Side-chain replacements in an antibody Fv against a streptococcal bacteriocin

The target was a Streptococcus bacteriocin of the lactococcin 972 family: MKKSIKKIITTSLLALTLAGAGGSIVSAATVWYKGTAVYWDYGRTAGLWSYSNVQSSVYEHSATANGAFSGWESPGVEARVSKFIGTGTAECYWNCR

The starting Fv, numbered sequentially along each chain, was: VH: EVQLVQSGAEVKKPGSSVKVSCKASGGTFSDSSFSWVRQAPGQGLEWMGGIIPDPGTTNYAQKFQGRVTITADESTSTAYMELSSLRSEDTAVYYCARKEGDYDDENPPSWGQGTLVTVSS VL: NFMLTQPHSVSESPGKTVTISCTRSSGKGKGQPHYWYQQRPGSAPTTVIYRNDERPSGVPDRFSGSIDSSSNSASLTISGLKTEDEADYYCQSEDVFTNYHVFGGGTKLTVL

Folding the sequences together gives this model.
Amino acid sequence: MKKSIKKIITTSLLALTLAGAGGSIVSAATVWYKGTAVYWDYGRTAGLWSYSNVQSSVYEHSATANGAFSGWESPGVEARVSKFIGTGTAECYWNCR
Amino acid sequence: EVQLVQSGAEVKKPGSSVKVSCKASGGTFSDSSFSWVRQAPGQGLEWMGGIIPDPGTTNYAQKFQGRVTITADESTSTAYMELSSLRSEDTAVYYCARKEGDYDDENPPSWGQGTLVTVSS
Amino acid sequence: NFMLTQPHSVSESPGKTVTISCTRSSGKGKGQPHYWYQQRPGSAPTTVIYRNDERPSGVPDRFSGSIDSSSNSASLTISGLKTEDEADYYCQSEDVFTNYHVFGGGTKLTVL
């Protein structure tokens, strides 16, 4: 089943909304920025935390989970963030610049 | 539609260098990555290296490190591959390939027509 | 550095289905995109599958790509084989962390 993808702020911003009730929902995806592959690992951990991890080998990149922001990381350095959300919906984002 | 047009065939002597061009039309040149791939007669495809024109990042296959230089000229929308210290085993068709776009773009990799480089005395 | 292994050749009759495998020698395949290229004699490669399972406009829906993480492999499946499908097929993968690219050795598809 394909998940709904919502573009919210920039052409490089991908939002994935996951309704959580417990357990872990994790995804690893390759996403694309200017023809380059970008690693994106995102989801819910232990049903109570959202997380977003992003890595580009070429561009500065960042991760966001439910408003928590990783900061901008240099190429080759993983951007990591997590947020306690309880029963809330995971909202996970990646970005490059 | 993105098109890649490469420079014409070349005959080279051992020890010399060759520089092959790959002119891109369509799309945005700086929103892309370019790869150079060669194919010796009767052989498979072999990745040589690539360039991301913005910000100018290059990466080379270990086999070609030190002999290959890949560059890009945004003003002419052209990528270049230069291979030095040519040997007879460098006789091959040289292709450029372009990957472009973001996660929501449906832009498959496009290929140039190929450039035959023959290395002979 | 890793290798991609493909069968050297496969053959099948028109109307049947063939699957061409592409097995990664080392490293994890998670997050590592795969591509499939078709090359007819004397021609440049063309893309039949990109980003693991996406089909370019103009490529028939009988071409499909899939990933099997448990066997660290990708597969190209061609159903309803036609004589025009006879070609060489190459898989390619990228290492998203190093931006290193690798091609498989290629598979010659014969449609009998």
């Amino acid at each position: 089943m394909k998940k709904s993808i919502k573009k919210i702020i920039t052409t490089s911003l991908l939002a994935l909304t996951l309704a959580g009730a417990g357990g872990s929902i994790v995804s690893a995806a390759t996403v694309w920025y200017k023809g380059t592959a970008v690693y994106w690992d995102y989801g819910r951990t232990a049903g109570l935390w959202s997380y977003s991890n992003v890595q580009s080998s070429v561009y500065e990149h960042s991760a966001t989970a439910n408003g928590a922001f990783s900061g901008w990381e240099s190429p080759g350095v993983e951007a990591r963030v997590s947020k306690f959300i309880g029963t809330g919906t995971a909202e996970c984002y990646w970005n490059c610049r | 539609e993105v098109q890649l047009v490469q420079s014409g065939a070349e005959v080279k002597k051992p020890g010399s260098s060759v520089k092959v061009s790959c002119k891109a039309s369509g799309g945005t040149f700086s929103d892309s990555s370019f790869s150079w791939v060669r194919q010796a007669p009767g052989q498979g495809l072999e990745w040589m290296g690539g360039i991301i024109p913005d910000p100018g990042t290059t990466n080379y296959a270990q086999k070609f490190q030190g002999r290959v230089t890949i560059t890009a000229d945004e003003s002419t929308s052209t990528a270049y591959m230069e291979l030095s210290s040519l040997r007879s085993e460098d006789t091959a068709v040289y292709y450029c390939a372009r990957k472009e776009g973001d996660y929501d773009d449906e832009n498959p990799p496009s290929w140039g027509q190929g450039t035959l480089v023959t290395v002979s005395s | 550095n890793f290798m991609l292994t493909q069968p050297h050749s496969v053959s099948e009759s028109p109307g049947k289905t063939v699957t061409i495998s592409c097995t990664r020698s080392s490293g994890k395949g998670k997050g590592q995109p795969h591509y499939w290229y078709q090359q007819r004699p004397g021609s440049a490669p063309t893309t039949v599958i990109y980003r693991n399972d996406e089909r370019p406009s103009g490529v028939p829906d009988r071409f499909s790509g899939s990933i099997d993480s448990s066997s660290n492999s990708a597969s190209l499946t061609i159903s309803g084989l036609k004589t025009e499908d006879e070609a060489d097929y190459y898989c390619q993968s990228e290492d998203v962390f190093t931006n290193y690219h690798v091609f498989g050795g290629g598979t010659k598809l014969t449609v009998l």

Every structure, and every verdict on whether binding rose, fell or held, was computed rather than measured.

In the first round, modeling suggested that light G31V cost the binder affinity. The backbone of this CDR-L1 glycine had hydrogen-bonded to target Thr30. The variant could not be placed reliably, but a branched side chain may have restricted a backbone shape that glycine adopts easily.

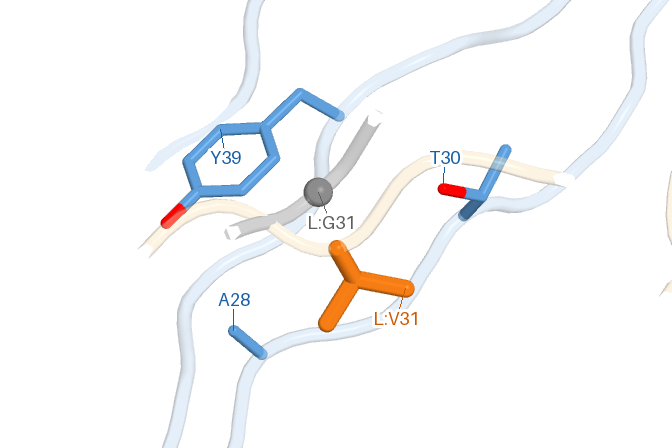
Light G31V is shown near target Ala28, Thr30 and Tyr39, with the old residue gray, the new one orange and the target's residues blue. Only one of the repeated predictions is pictured each time, with dashes for its possible hydrogen bonds; the text counts only contacts that most of the models share.

Light P33V, in the same loop, left predicted affinity about the same. Valine lay against target Thr30 and Trp32 as proline had, suggesting that either compact, nonpolar residue could serve. Contacts with target Val38 and Tyr39 appeared elsewhere, while light Gly31 lost its hydrogen bond. The proline was kept.

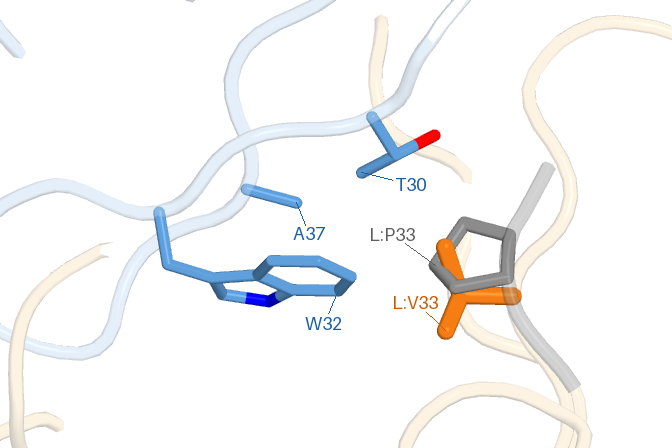
Light P33V is shown with target Thr30, Trp32 and Ala37.

For heavy D54M, the prediction was much weaker binding than the running best. This CDR-H2 aspartate had formed a salt bridge with target Lys34 and a backbone hydrogen bond to target Tyr59. No trustworthy structure emerged with methionine, but losing the charge pair was a likely cause.

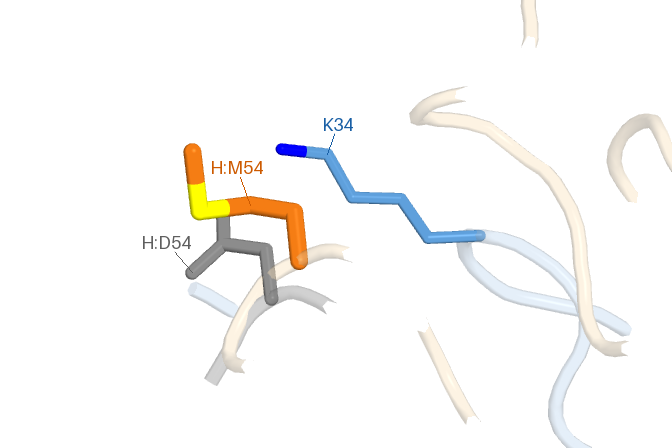
Heavy D54M is shown beside target Lys34.

Against the running best, heavy K99H was computed to be worse. This CDR-H3 lysine had only grazed target Gly35, and the variant's placement was uncertain, so the contacts did not explain the loss.

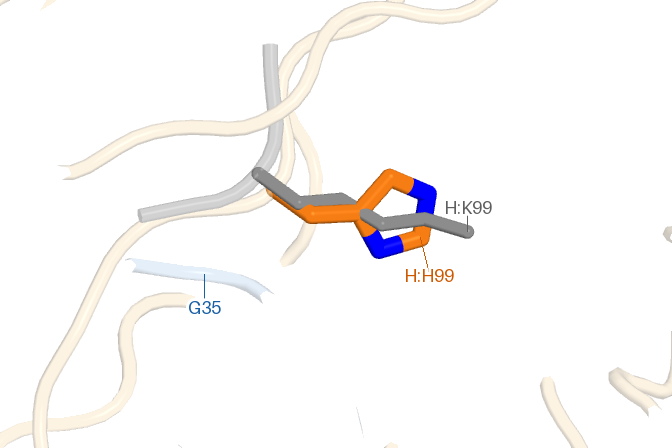
Heavy K99H is shown beside target Gly35.

The next round looked at light P33W, which was predicted to reduce binding sharply. Proline had rested on target Thr30 and Trp32, whereas tryptophan gave no dependable arrangement. Since valine had been tolerated, the large indole ring probably exceeded the available room.

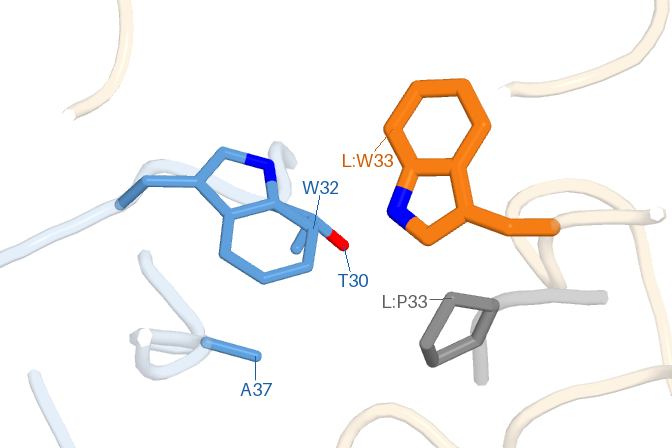
Light P33W is shown with target Thr30, Trp32 and Ala37.

Heavy P55W, placed in the running best, seemed unfavorable to modeled binding. This CDR-H2 proline had sat against Val58 and Tyr59 in a target loop. The new geometry was unresolved, but tryptophan may have sacrificed both that close fit and proline's restraint on the backbone.

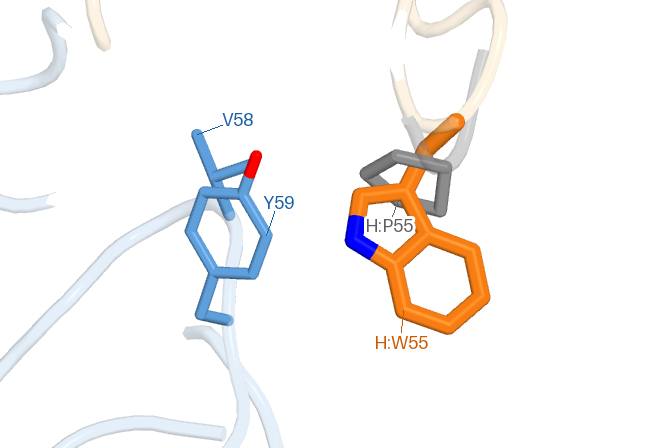
Heavy P55W is shown with target Val58 and Tyr59.

Modeling suggested that with heavy D31S the binder roughly retained its affinity. The CDR-H1 aspartate had only brushed target Lys34 and Gly35, so there was perhaps little to lose. Serine leaned on that lysine, and light Tyr35 gained a hydrogen bond to target Trp32, but the replacement was not carried forward.

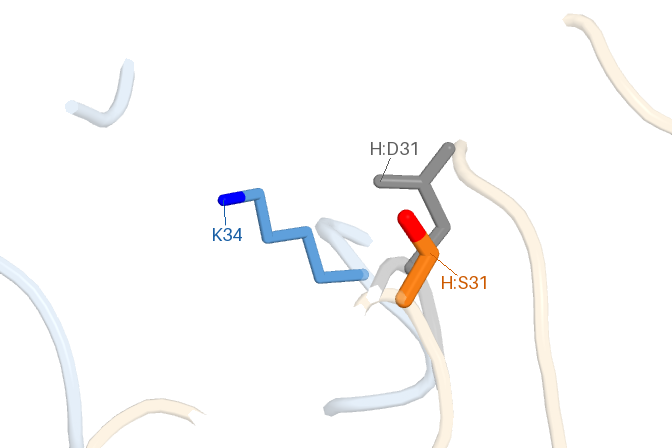
Heavy D31S is shown beside target Lys34.

With light R51M, predicted affinity was badly compromised. This CDR-L2 arginine had lain against Trp32 on a target strand, and methionine yielded no convincing complex. Arginine's flat, positive tip suits an aromatic ring, and a merely hydrophobic side chain was apparently no substitute.

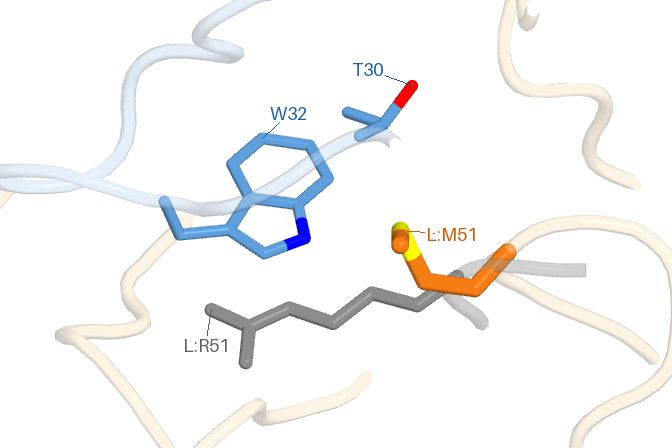
Light R51M is shown with target Thr30 and Trp32.

For heavy G101Q, the computed verdict was greatly weakened binding. This CDR-H3 glycine had hydrogen-bonded, backbone to backbone, with target Gly35. Such a close approach plausibly left no room for glutamine, although the variant's structure was too uncertain to show it.

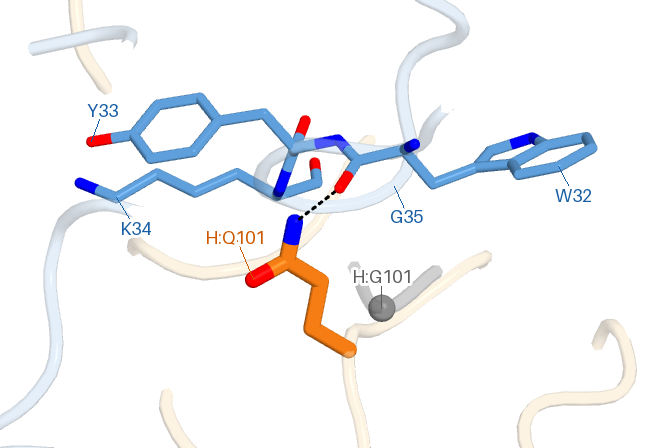
Heavy G101Q is shown with target Trp32, Tyr33, Lys34 and Gly35.

Compared with the running best, heavy P55D came out worse in the predictions and had no well-defined fit. Aspartate is much smaller than tryptophan, so bulk alone could hardly explain both losses. Proline's rigid, nonpolar ring seemed to matter beside target Val58 and Tyr59.

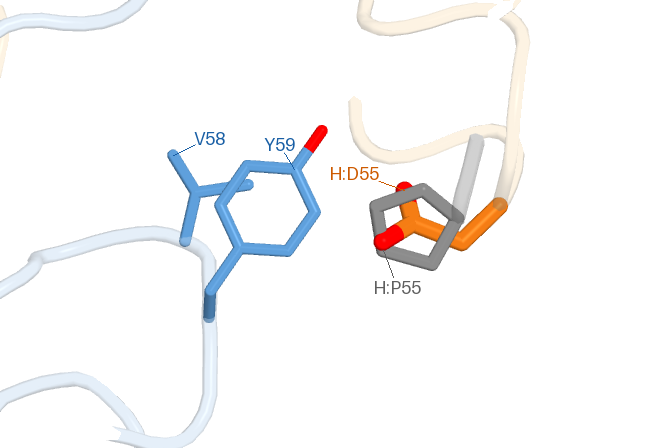
Heavy P55D is laid onto the earlier design's pose, near target Val58 and Tyr59.

Next came light R51Q, predicted to reduce binding, though less severely than methionine had. Whether glutamine kept arginine's contact with target Trp32 could not be established. Its flat, polar amide may have imitated arginine in part, while lacking the reach and charge.

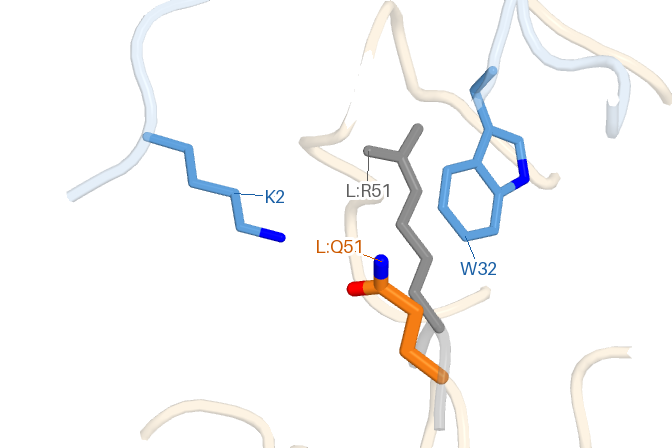
Light R51Q is shown with target Lys2 and Trp32.

Heavy I52H appeared favorable to predicted binding, and this variant became the running best. In CDR-H2, isoleucine had touched target Thr36, Val58 and Tyr59. Histidine stayed against Thr36 and Val58 and added a hydrogen bond to the threonine, which isoleucine's side chain cannot do. Among other shifts, heavy Asp31 gained a salt bridge to target Lys34, while heavy Asp102 and light Gly31 lost hydrogen bonds, so the gain could not be assigned to one contact.

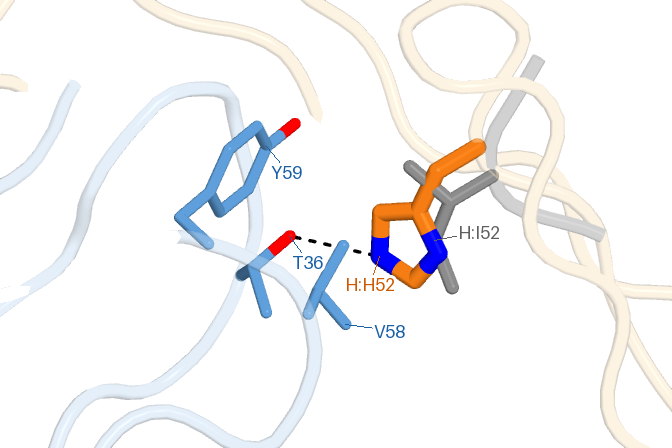
Heavy I52H is shown with target Thr36, Val58 and Tyr59.

Modeling suggested that adding heavy Y103D raised affinity, and it was carried forward. In the running best, this CDR-H3 tyrosine had touched target Lys7 and Tyr33 and hydrogen-bonded to that lysine's backbone. Aspartate instead met target Val31 and bonded to the backbone of target Trp32 through both its own backbone and its side chain. A short hydrogen-bond acceptor may have suited this strand better than a large ring. Heavy Asp102 also regained its bond to target Lys34, although heavy Ser33 lost its bond to target Gly35.

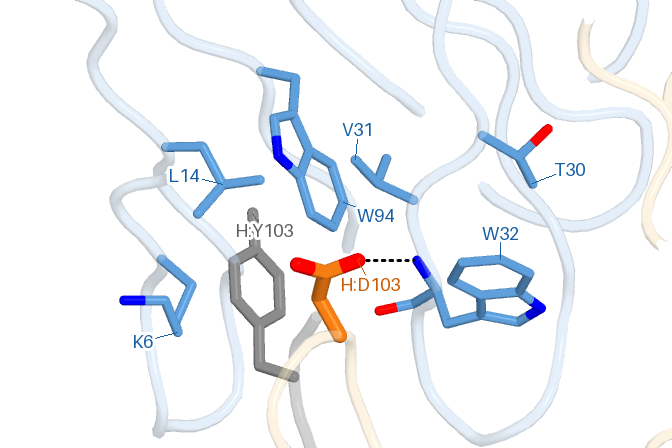
Heavy Y103D is shown near target Thr30, Val31 and Trp32, with the old binder laid onto the new pose.

Predicted affinity for light R51Y was severely compromised. Arginine had still rested on target Trp32, and tyrosine produced no credible binding geometry. An aromatic ring thus joined methionine and glutamine as a poor substitute, consistent with a need for arginine's charge or shape.

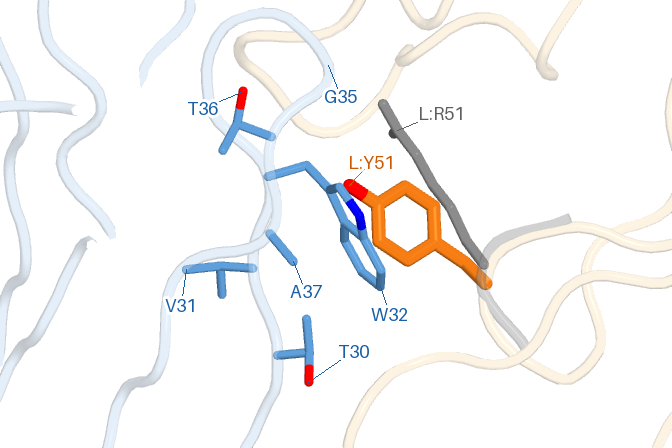
Light R51Y is laid onto the earlier design's pose, near target Thr30, Val31 and Trp32.

For heavy H52V, computed binding was essentially unchanged from the running best, so histidine stayed. Valine gave up the hydrogen bond to target Thr36 but nestled against that residue, Val58 and Tyr59, while heavy Ser33 recovered its bond to target Gly35. Histidine's hydrogen bond therefore seemed dispensable, perhaps because these contacts compensated.

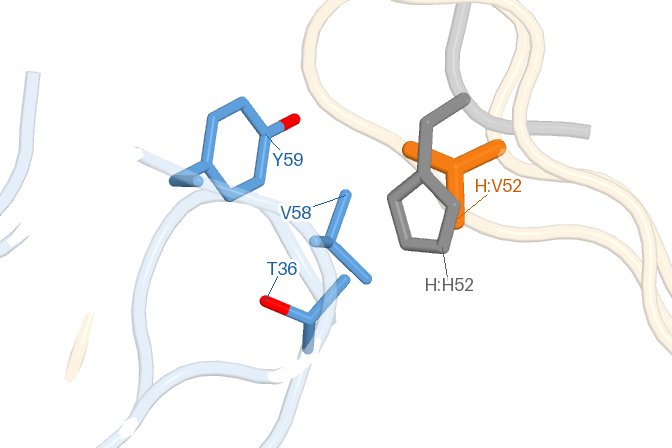
Heavy H52V is shown with target Thr36, Val58 and Tyr59.

Set against the running best, heavy P55R was predicted to be far worse. No reliable arrangement replaced proline's contact with target Val58 and Tyr59. Long, flexible and charged, arginine reinforced the inference from tryptophan and aspartate that this spot preferred a compact, rigid, nonpolar residue.

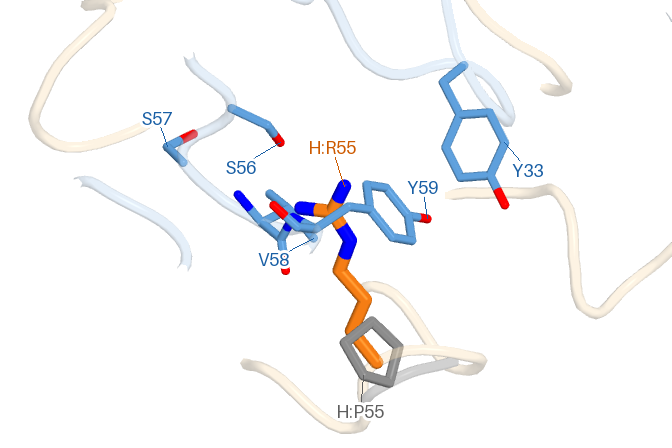
Heavy P55R is laid onto the earlier design's pose, near target Ser57, Val58 and Tyr59.

Then came heavy E106Y, which was predicted to enhance binding and was kept. The CDR-H3 glutamate had made no consistent contact with the target, whereas tyrosine settled against target Trp32 and Gly35. Its broad ring probably covered surface that glutamate had left unused. Heavy Asp103 also gained packing against that tryptophan, although heavy Asp31 lost its salt bridge and heavy Pro55 its contact with target Val58.

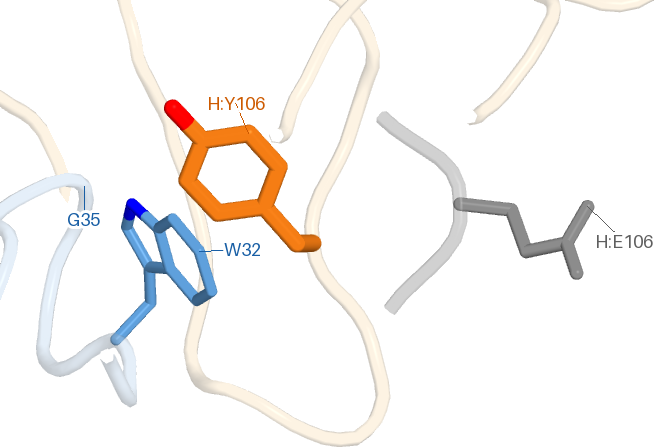
Heavy E106Y is shown near target Trp32 and Gly35, with the old binder laid onto the new pose.

The best design overall carried heavy I52H+Y103D+E106Y, had a confidently modeled interface and was predicted to bind far better than the start: VH: EVQLVQSGAEVKKPGSSVKVSCKASGGTFSDSSFSWVRQAPGQGLEWMGGIHPDPGTTNYAQKFQGRVTITADESTSTAYMELSSLRSEDTAVYYCARKEGDDDDYNPPSWGQGTLVTVSS VL: NFMLTQPHSVSESPGKTVTISCTRSSGKGKGQPHYWYQQRPGSAPTTVIYRNDERPSGVPDRFSGSIDSSSNSASLTISGLKTEDEADYYCQSEDVFTNYHVFGGGTKLTVL

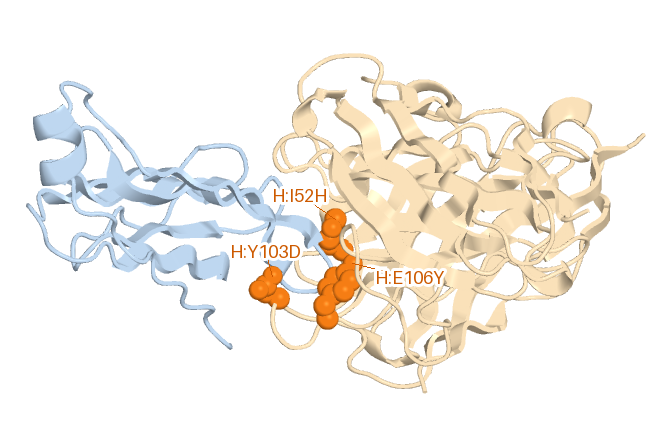
The whole final complex is shown with the target pale blue, the binder pale orange and the side chains that differ from the start as orange spheres.

Taken together, the predictions favored a binder that followed the target from Thr30 to Thr36 and also covered its Val58 and Tyr59. Around target Trp32, they favored arginine at light 51, compact proline or valine at light 33, and tyrosine at heavy 106. Hydrogen bonding along that stretch was best served by glycine at heavy 101 and light 31 and by a short aspartate at heavy 103. Heavy Asp54 supplied the negative charge for target Lys34, heavy Pro55 fitted against target Tyr59, and heavy 52 accepted histidine or valine beside target Thr36 and Val58. Lysine was preferred to histidine at heavy 99, for unclear reasons.

The changes to avoid, by these predictions, were adding side chains at the two glycines, putting a bulky ring at light 33, removing the charge of heavy Asp54 or light Arg51, and exchanging heavy Pro55 for a large or charged residue.